# Nanobody variants against 2-C-methyl-D-erythritol 4-phosphate cytidylyltransferase

This site on 2-C-methyl-D-erythritol 4-phosphate cytidylyltransferase from Alteromonadales mixes acidic and hydrophobic side chains across a loop, a short helix and a strand edge. A binder has to cover the greasy surface without stranding the neighbouring carboxylates and backbone groups away from water. All structures and effects described here come from computation, not measurement.

Target sequence: MKQVKIAAIVPAAGVGSRMQSALPKQYIKINQQTVLEHTLNKLLSVAAIEHIMVAISPDDMWFGELGINDEKITCTEGGAQRANTVLNALTLLKDQGVDWVLVHDAARPLVHSSDIELLIDRCLSSQTGGILASKVKDTIKQGGQFIEATVPRDALWQALTPQMFQVDLLFHALTNALNAGFIVTDEASAMEHAQHPVMLIAGRSDNIKITTPEDLILAEFYLSTTRSLETQ

Starting nanobody: QWQLVESGGGLVQAGGSLRLSCTASGFLFSEKLMGWYRQTAGNEREWVAFILSDGSTLYADSVKGRFTISRDNAKNTVYLQMNSLKPEDTAVYYCATNTWEGFKVSLYWGQGTPVTVSS

Predicted complex (target, then binder):
């Protein structure tokens, strides 16, 4: 029986040269490690993931300084948009015989390995792509300066990552999305556009994407607590 | 093989200026992103300034407005003009660029040039 090969893609080709701030957020340090390193450590803790491909900007001078030498971690250059970045990585993974891929945001260092393992189990069991997601808990308002409406939230989910798909299906979906001029915000949206089913897998709501200074403070707290428990 | 040779370091009084140079060989310089890093005693190396192949520049907050990075592709040389120097700018300054071995990326470093800013 052939063992299923699973890899991860971490798009880390964030906008650096157009920002007034010099340091991309994935390279900000928490507890002497970058956000990106914390994120990679979470993926490394999942044994089923045999390979992690980090896609960096051609203008990235920070990744090489990290001195990452883990045999599971390789790099490739990202493209103009998220879809191009993921496609570049998928091409290489197809050539390596990888069956399934998880795409995970570089700025989500708090994901729990148990949620990743659940996602993998559910996708493999059903042979269907899926994403980590959390049900919307707060009332959602639609509007601009003034409220237009309250959006019914019973069927609303916040999309998280990782998002897991068969390599061949995701490659085809992203290629079609690019050719159609569809802007891909996450991998699930490309699969939806190609009319593939995508499962919602309930994950922890503290799997946040770091976008604000407040997010850094919260991430520092969670990462420090986790590190204390690990030293036992 | 690749070489990065820094020069122009030395002793300078606070408020003074210094110009560092880094001459490169062994690779196609005009296509490479080049950078300056520095390391103070007992600390990790920190980035100072980057210059892209298209001439675009980025600066660390601690040096913005005082330091200027530039390149001369005809001479395979990157420069760091350091003005309004402070004692905290005392460090060994390193020129660097990305190097790829297959799907692994790391920095290739020069040997460094020491800069001392006296008060």
């Amino acid at each position: 029986m052939k063992q299923v090969k699973i890899a991860a893609i971490v798009p880390a080709a964030g906008v650096g040269s157009r920002m007034q701030s010099a340091l991309p957020k994935q390279y900000i340090k928490i507890n002497q490690q970058t956000v990106l390193e914390h994120t990679l450590n979470k993926l490394l803790s999942v044994a089923a993931i045999e390979h992690i491909m980090v896609a960096i900007s051609p203008d990235d001078m920070w990744f090489g300084e990290l001195g990452i030498n883990d045999e599971k971690i390789t790099c490739t250059e990202g493209g103009a948009q998220r879809a191009n970045t993921v496609l570049n990585a998928l091409t290489l993974l197809k050539d390596q015989g990888v069956d399934w891929v998880l795409v995970h945001d570089a700025a989500r260092p708090l994901v729990h390995s148990s949620d990743i393992e659940l996602l993998i189990d559910r996708c493999l069991s059903s042979q269907t792509g899926g994403i980590l997601a959390s049900k919307v808990k707060d009332t959602i308002k639609q509007g601009g300066q003034f409220i237009e409406a309250t959006v019914p939230r019973d069927a609303l989910w916040q999309a998280l990552t990782p998002q897991m798909f068969q390599v061949d299906l995701l490659f085809h979906a992203l290629t079609n999305a690019l050719n159609a001029g569809f802007i891909v915000t996450d991998e699930a949206s490309a699969m939806e556009h190609a009319q593939h089913p995508v499962m919602l897998i309930a994950g922890r709501s503290d799997n946040i994407k770091i976008t604000t200074p407040e997010d850094l403070i919260l991430a520092e707290f969670y990462l420090s607590t986790t590190r204390s428990l690990e030293t036992q | 093989q690749w070489q990065l040779v820094e020069s122009g370091g030395g002793l300078v009084q606070a408020g003074g200026s210094l110009r560092l140079s880094c001459t490169a060989s062994g690779f196609l310089f005009s296509e490479k992103l080049m950078g300056w890093y520095r390391q103070t005693a007992g600390n990790e190396r920190e980035w100072v300034a980057f210059i892209l192949s298209d001439g675009s520049t980025l600066y660390a907050d601690s040096v913005k407005g005082r330091f200027t990075i530039s390149r001369d592709n005809a001479k395979n040389t990157v420069y760091l003009q350091m003005n309004s120097l402070k004692p905290e700018d005392t460090a060994v300054y390193y020129c660097a660029t990305n190097t790829w071995e297959g799907f692994k990326v790391s920095l290739y470093w020069g040997q460094g040039t020491p800069v001392t800013v006296s008060s």

Numbering is sequential along each chain and follows no antibody scheme.

## A96→E

A96→E versus the starting design, in predicted binding: a large advantage to the start. The binder's A96, at the base of CDR3, only grazes target M61, and with glutamate there the complex cannot be modelled reliably. A larger, charged group is probably hard to accommodate in that space.

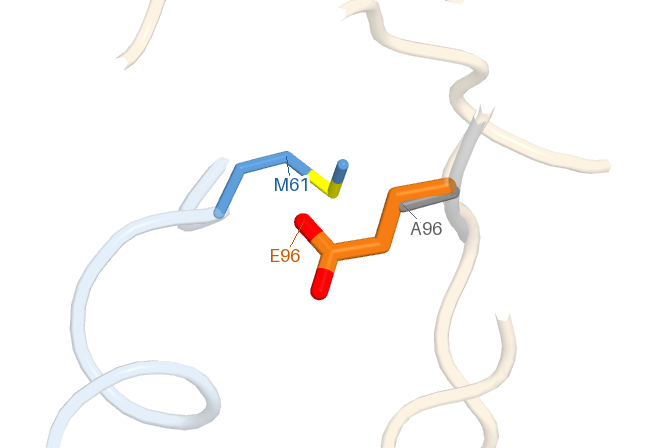
A96→E laid onto the earlier pose, with the old side chain gray, the new one orange and target M61 blue. Only one of the repeated predictions is pictured each time, with dashes for its possible hydrogen bonds; some don't hold up in repeat predictions, and the text doesn't count them.

## L33→M + L107→H

Modelled with the target, this variant appears to be a much weaker binder. In the incumbent, CDR1's L33 rests against target D59 and M61, while CDR3's L107 covers target M61, G64 and E65. The variant has no dependable placement. Disturbed packing around the target methionine is plausible, but neither mutation can be blamed alone.

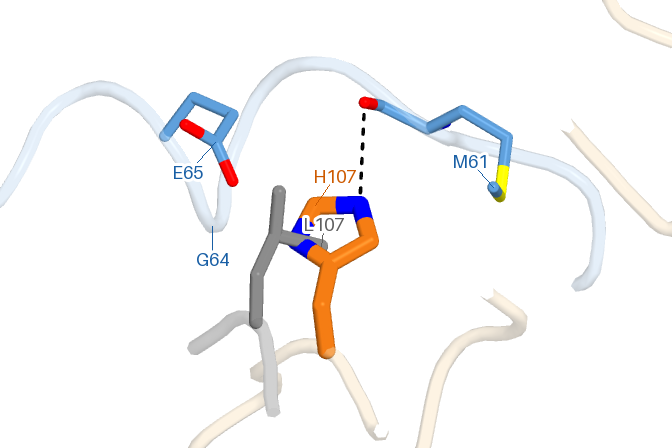
L107→H beside target M61, G64 and E65.

## S53→R

S53→R is predicted to make the nanobody bind far better, and the variant becomes the incumbent. Serine at this CDR2 position has no steady partner, whereas arginine reaches the target's acidic loop and forms a salt bridge with D59, the likely source of the gain. Elsewhere, binder L58 meets target W62, and binder L107 leaves target M61.

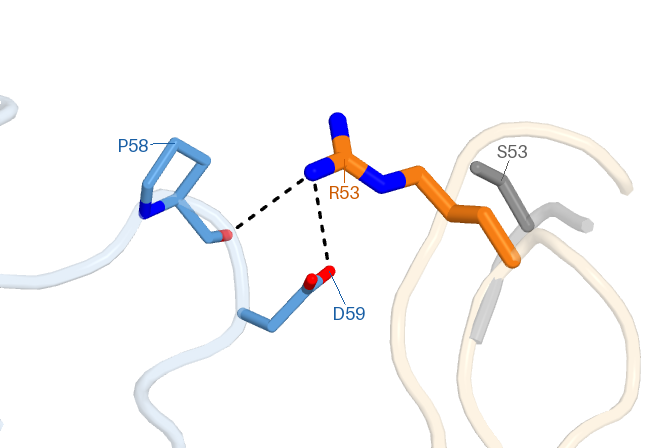
S53→R beside target P58 and D59.

## L107→V

Between L107→V and the incumbent, predicted binding favors the incumbent. Both side chains lie against G64 and E65 on the target helix, so the contacts do not explain the loss. The shorter valine may cover that surface less fully.

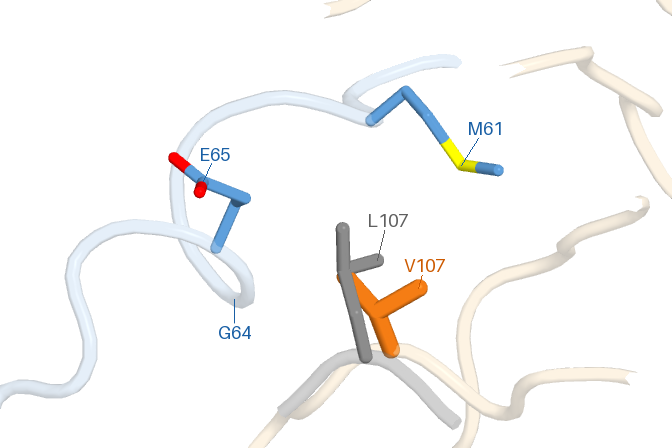
L107→V beside target M61, G64 and E65.

## L58→F + F103→M

In the modelled complex, this variant looks much weaker as a binder. CDR2 position 58 trades target W62 for Q20 and S21. In CDR3, M103 keeps the contact with target T74 and the backbone hydrogen bond to C75, but touches target M53 in place of L92. Binder V105 also loses target F63. Reduced contact with the helix's aromatic rings may matter, though the two mutations' effects are not separated.

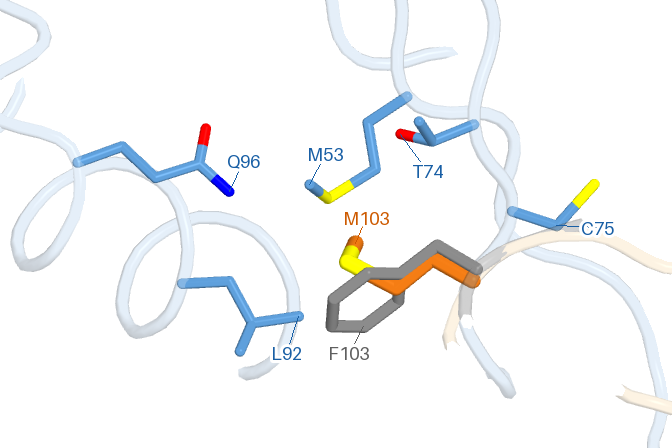
F103→M among target M53, T74, C75, L92 and Q96.

## F103→L

F103→L is expected to improve binding, and it joins R53 in the incumbent. Leucine gives up the phenylalanine's contact with target L92 while keeping T74 and the main-chain pairing with C75. A lost contact does not itself explain a gain, but the smaller side chain may let CDR3 settle more comfortably along the strand.

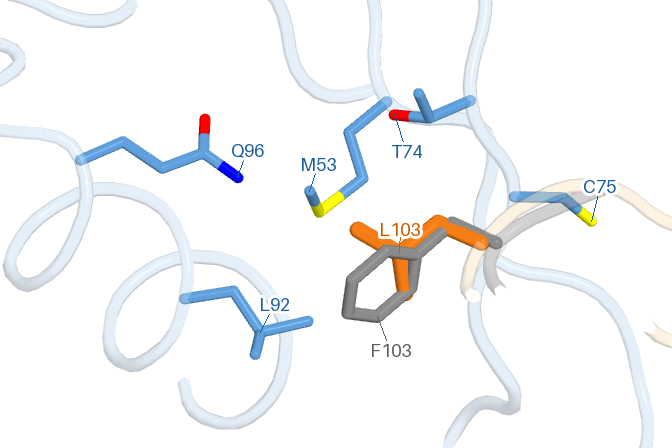
F103→L among target M53, T74, C75, L92 and Q96.

## K104→F

K104→F against the incumbent, in computed binding: advantage to the incumbent. The CDR3 lysine hydrogen-bonds to the backbone of target D70 and I73. Phenylalanine leans on target T74 instead, and that nonpolar contact apparently fails to repay the lost bonds.

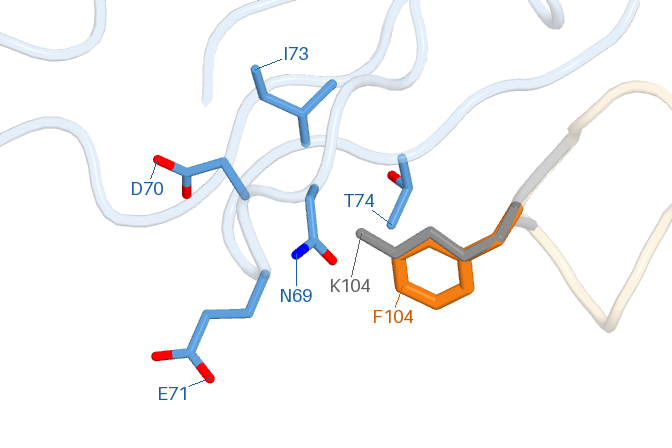
K104→F near target D70, I73 and T74.

## L33→Y + W100→F

This variant is modelled as a far weaker binder. Its Y33 adds target D60 to the existing loop contacts, and F100 in CDR3 touches the same target strand residues as tryptophan: I56, C75, T76 and E77. Binder R53 gains target P58, but framework E44 loses its salt bridge to target K29, and framework W109 loses target E65. A bulkier residue on the loop, a smaller ring on the strands, or both could be shifting the nanobody.

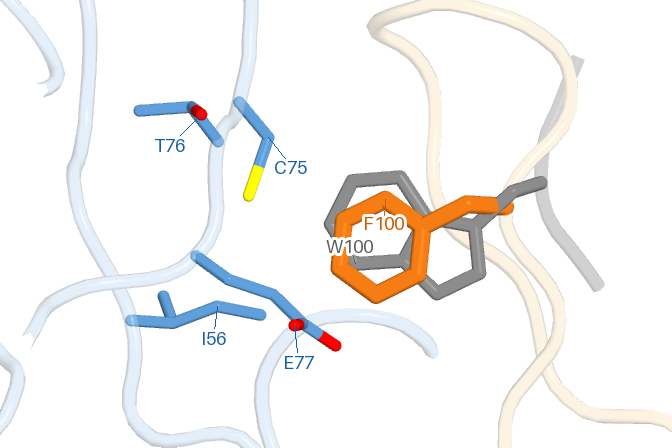
W100→F against target I56, C75, T76 and E77.

## S106→K

S106→K leaves predicted binding about the same and is not carried forward. The CDR3 serine only brushes target G64, and lysine adds an equally faint touch on N69. This side chain seems peripheral to the interface.

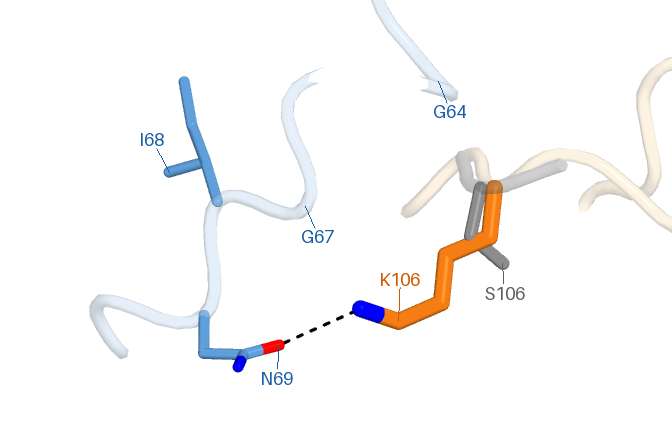
S106→K near target G64, G67, I68 and N69.

## N98→R

N98→R versus the incumbent is roughly a tie in predicted binding, so asparagine stays. CDR3's N98 hydrogen-bonds to the backbone of target D60. Arginine retains that bond, adds others to the backbone of target S57 and P58, and forms a salt bridge with E77. The cost of ordering and desolvating a long, charged side chain may cancel these additions.

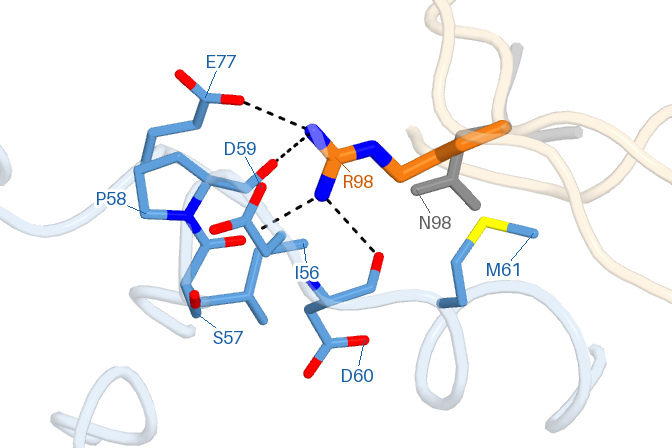
N98→R near target S57, P58, D60 and E77.

## L103→V

Modelled in complex, the L103→V variant seems a much weaker binder. Contact with target T74 and the backbone bond to C75 both persist, and binder V105 even gains target I56, so the contacts leave the drop unexplained. Valine, shorter and branched closer to the backbone, may fill this spot less well than leucine.

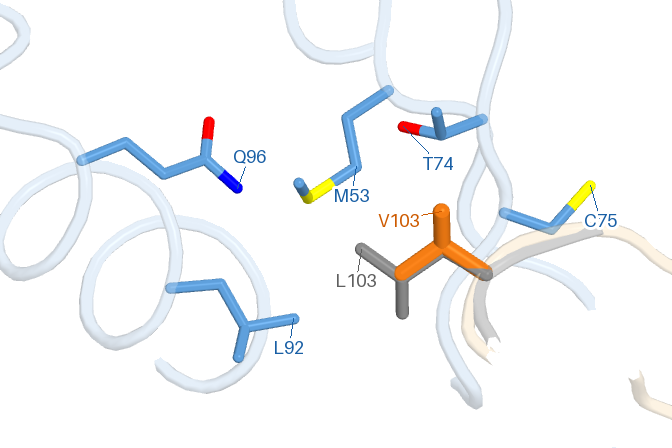
L103→V among target M53, T74, C75, L92 and Q96.

## F50→K

F50→K is predicted to weaken binding. The CDR2 phenylalanine sits against target M61 and W62. Lysine keeps M61, hydrogen-bonds to its backbone and pairs with target E65, but abandons W62.

Its neighbours also rearrange. Binder Y37 moves its hydrogen bond from the target's M61 backbone to E65, and binder L52 gains M61, while binder E44 and W47 lose target K29 and A22, respectively. The new polar bonds appear to be a poor exchange for the aromatic packing and framework contacts.

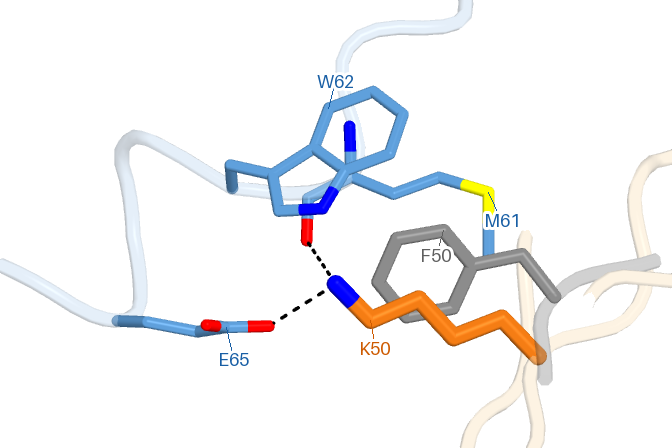
F50→K beside target M61, W62 and E65.

## N98→S

N98→S set against the incumbent: predicted binding strongly favors the incumbent. Serine loses the hydrogen bond to the target's D60 backbone and merely skims M61. Asparagine and arginine both make that bond and fare alike, which suggests that this position needs a donor long enough to reach the loop.

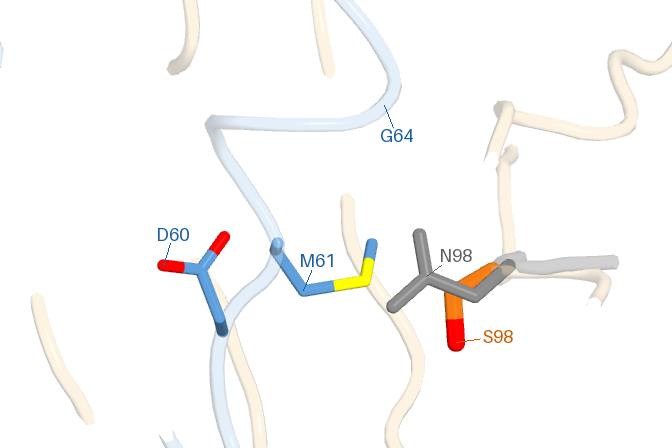
N98→S near target D60, M61 and G64.

## L33→P + T99→R

As modelled, this variant appears to be a stronger binder, and both mutations enter the incumbent. P33 touches target D59 and M61 as leucine does, while CDR3 position 99 has no steady target contact before or after. The visible change is at binder R53, which now lies against target P58 and D59 and adds a backbone hydrogen bond with D59. Either mutation could act indirectly by shaping the binder's loops, and neither is tested alone.

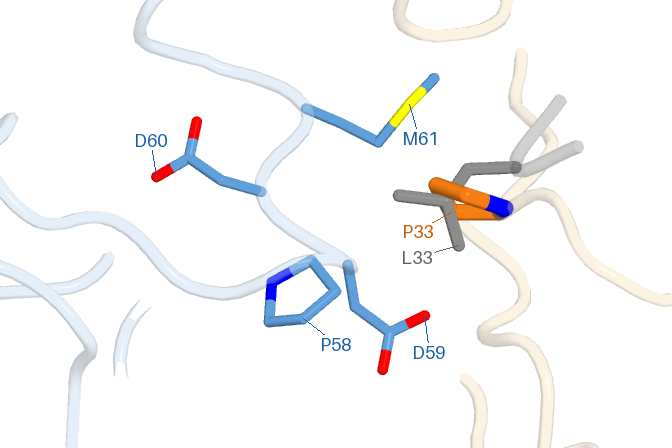
L33→P beside target P58, D59, D60 and M61.

## P33→W + V105→S

Together, these mutations are computed to make the nanobody bind far worse. W33 keeps target D59 and M61 and adds D60, including a hydrogen bond to its backbone. In CDR3, V105 nestles against target F63 and C75, whereas serine makes only glancing contacts. Binder W47 and F50 both lose target W62, and binder Y37 loses target E65. Crowding by tryptophan and removal of valine's hydrophobic surface are both plausible causes.

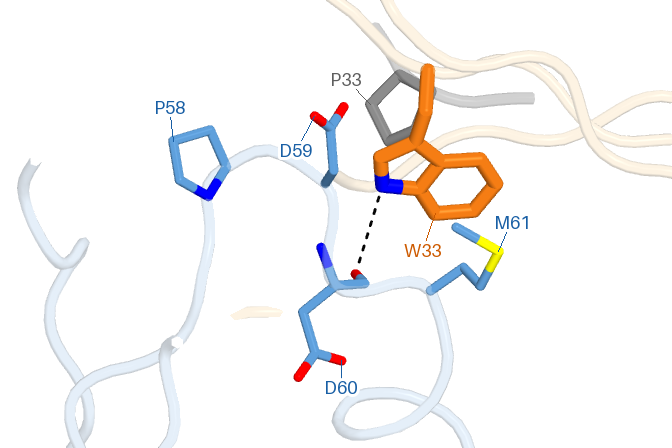
P33→W beside target P58, D59, D60 and M61.

## L33→P + S53→R + T99→R + F103→L

The best design in the series carries these four mutations. It is predicted to bind far better than the start, and its interface is modelled with confidence.

Final sequence: QWQLVESGGGLVQAGGSLRLSCTASGFLFSEKPMGWYRQTAGNEREWVAFILRDGSTLYADSVKGRFTISRDNAKNTVYLQMNSLKPEDTAVYYCATNRWEGLKVSLYWGQGTPVTVSS

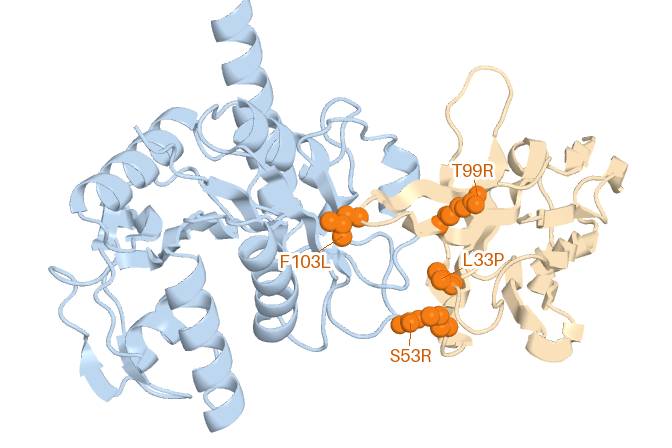
The final complex, with the target pale blue, the binder pale orange and side chains that differ from the start as orange spheres.

## What this target wants

At the target's acidic loop, the predictions favor arginine at binder position 53 to pair with D59, and a donor at 98 that reaches the D60 backbone. Proline at binder position 33 is supported only in combination with R99. Around the target helix, they favor hydrophobic cover, with binder F50 over target M61 and W62, and binder L107 over G64 and E65. Framework Y37, E44, W47 and W109 contribute contacts too, though none is varied.

Along the target strand, the favored CDR3 has leucine at 103, ahead of phenylalanine or valine, and lysine at 104 bonding to the target backbone. Binder W100 and V105 supply nonpolar packing, but are changed only in paired mutations.

On the binder, the predictions argue against glutamate at 96, lysine at 50, phenylalanine at 104, and shortening the final residues at 98, 103 or 107. Large aromatics at 33 are suspect but never isolated. Added salt bridges do not reliably improve predicted binding, so each is best weighed against the packing it displaces.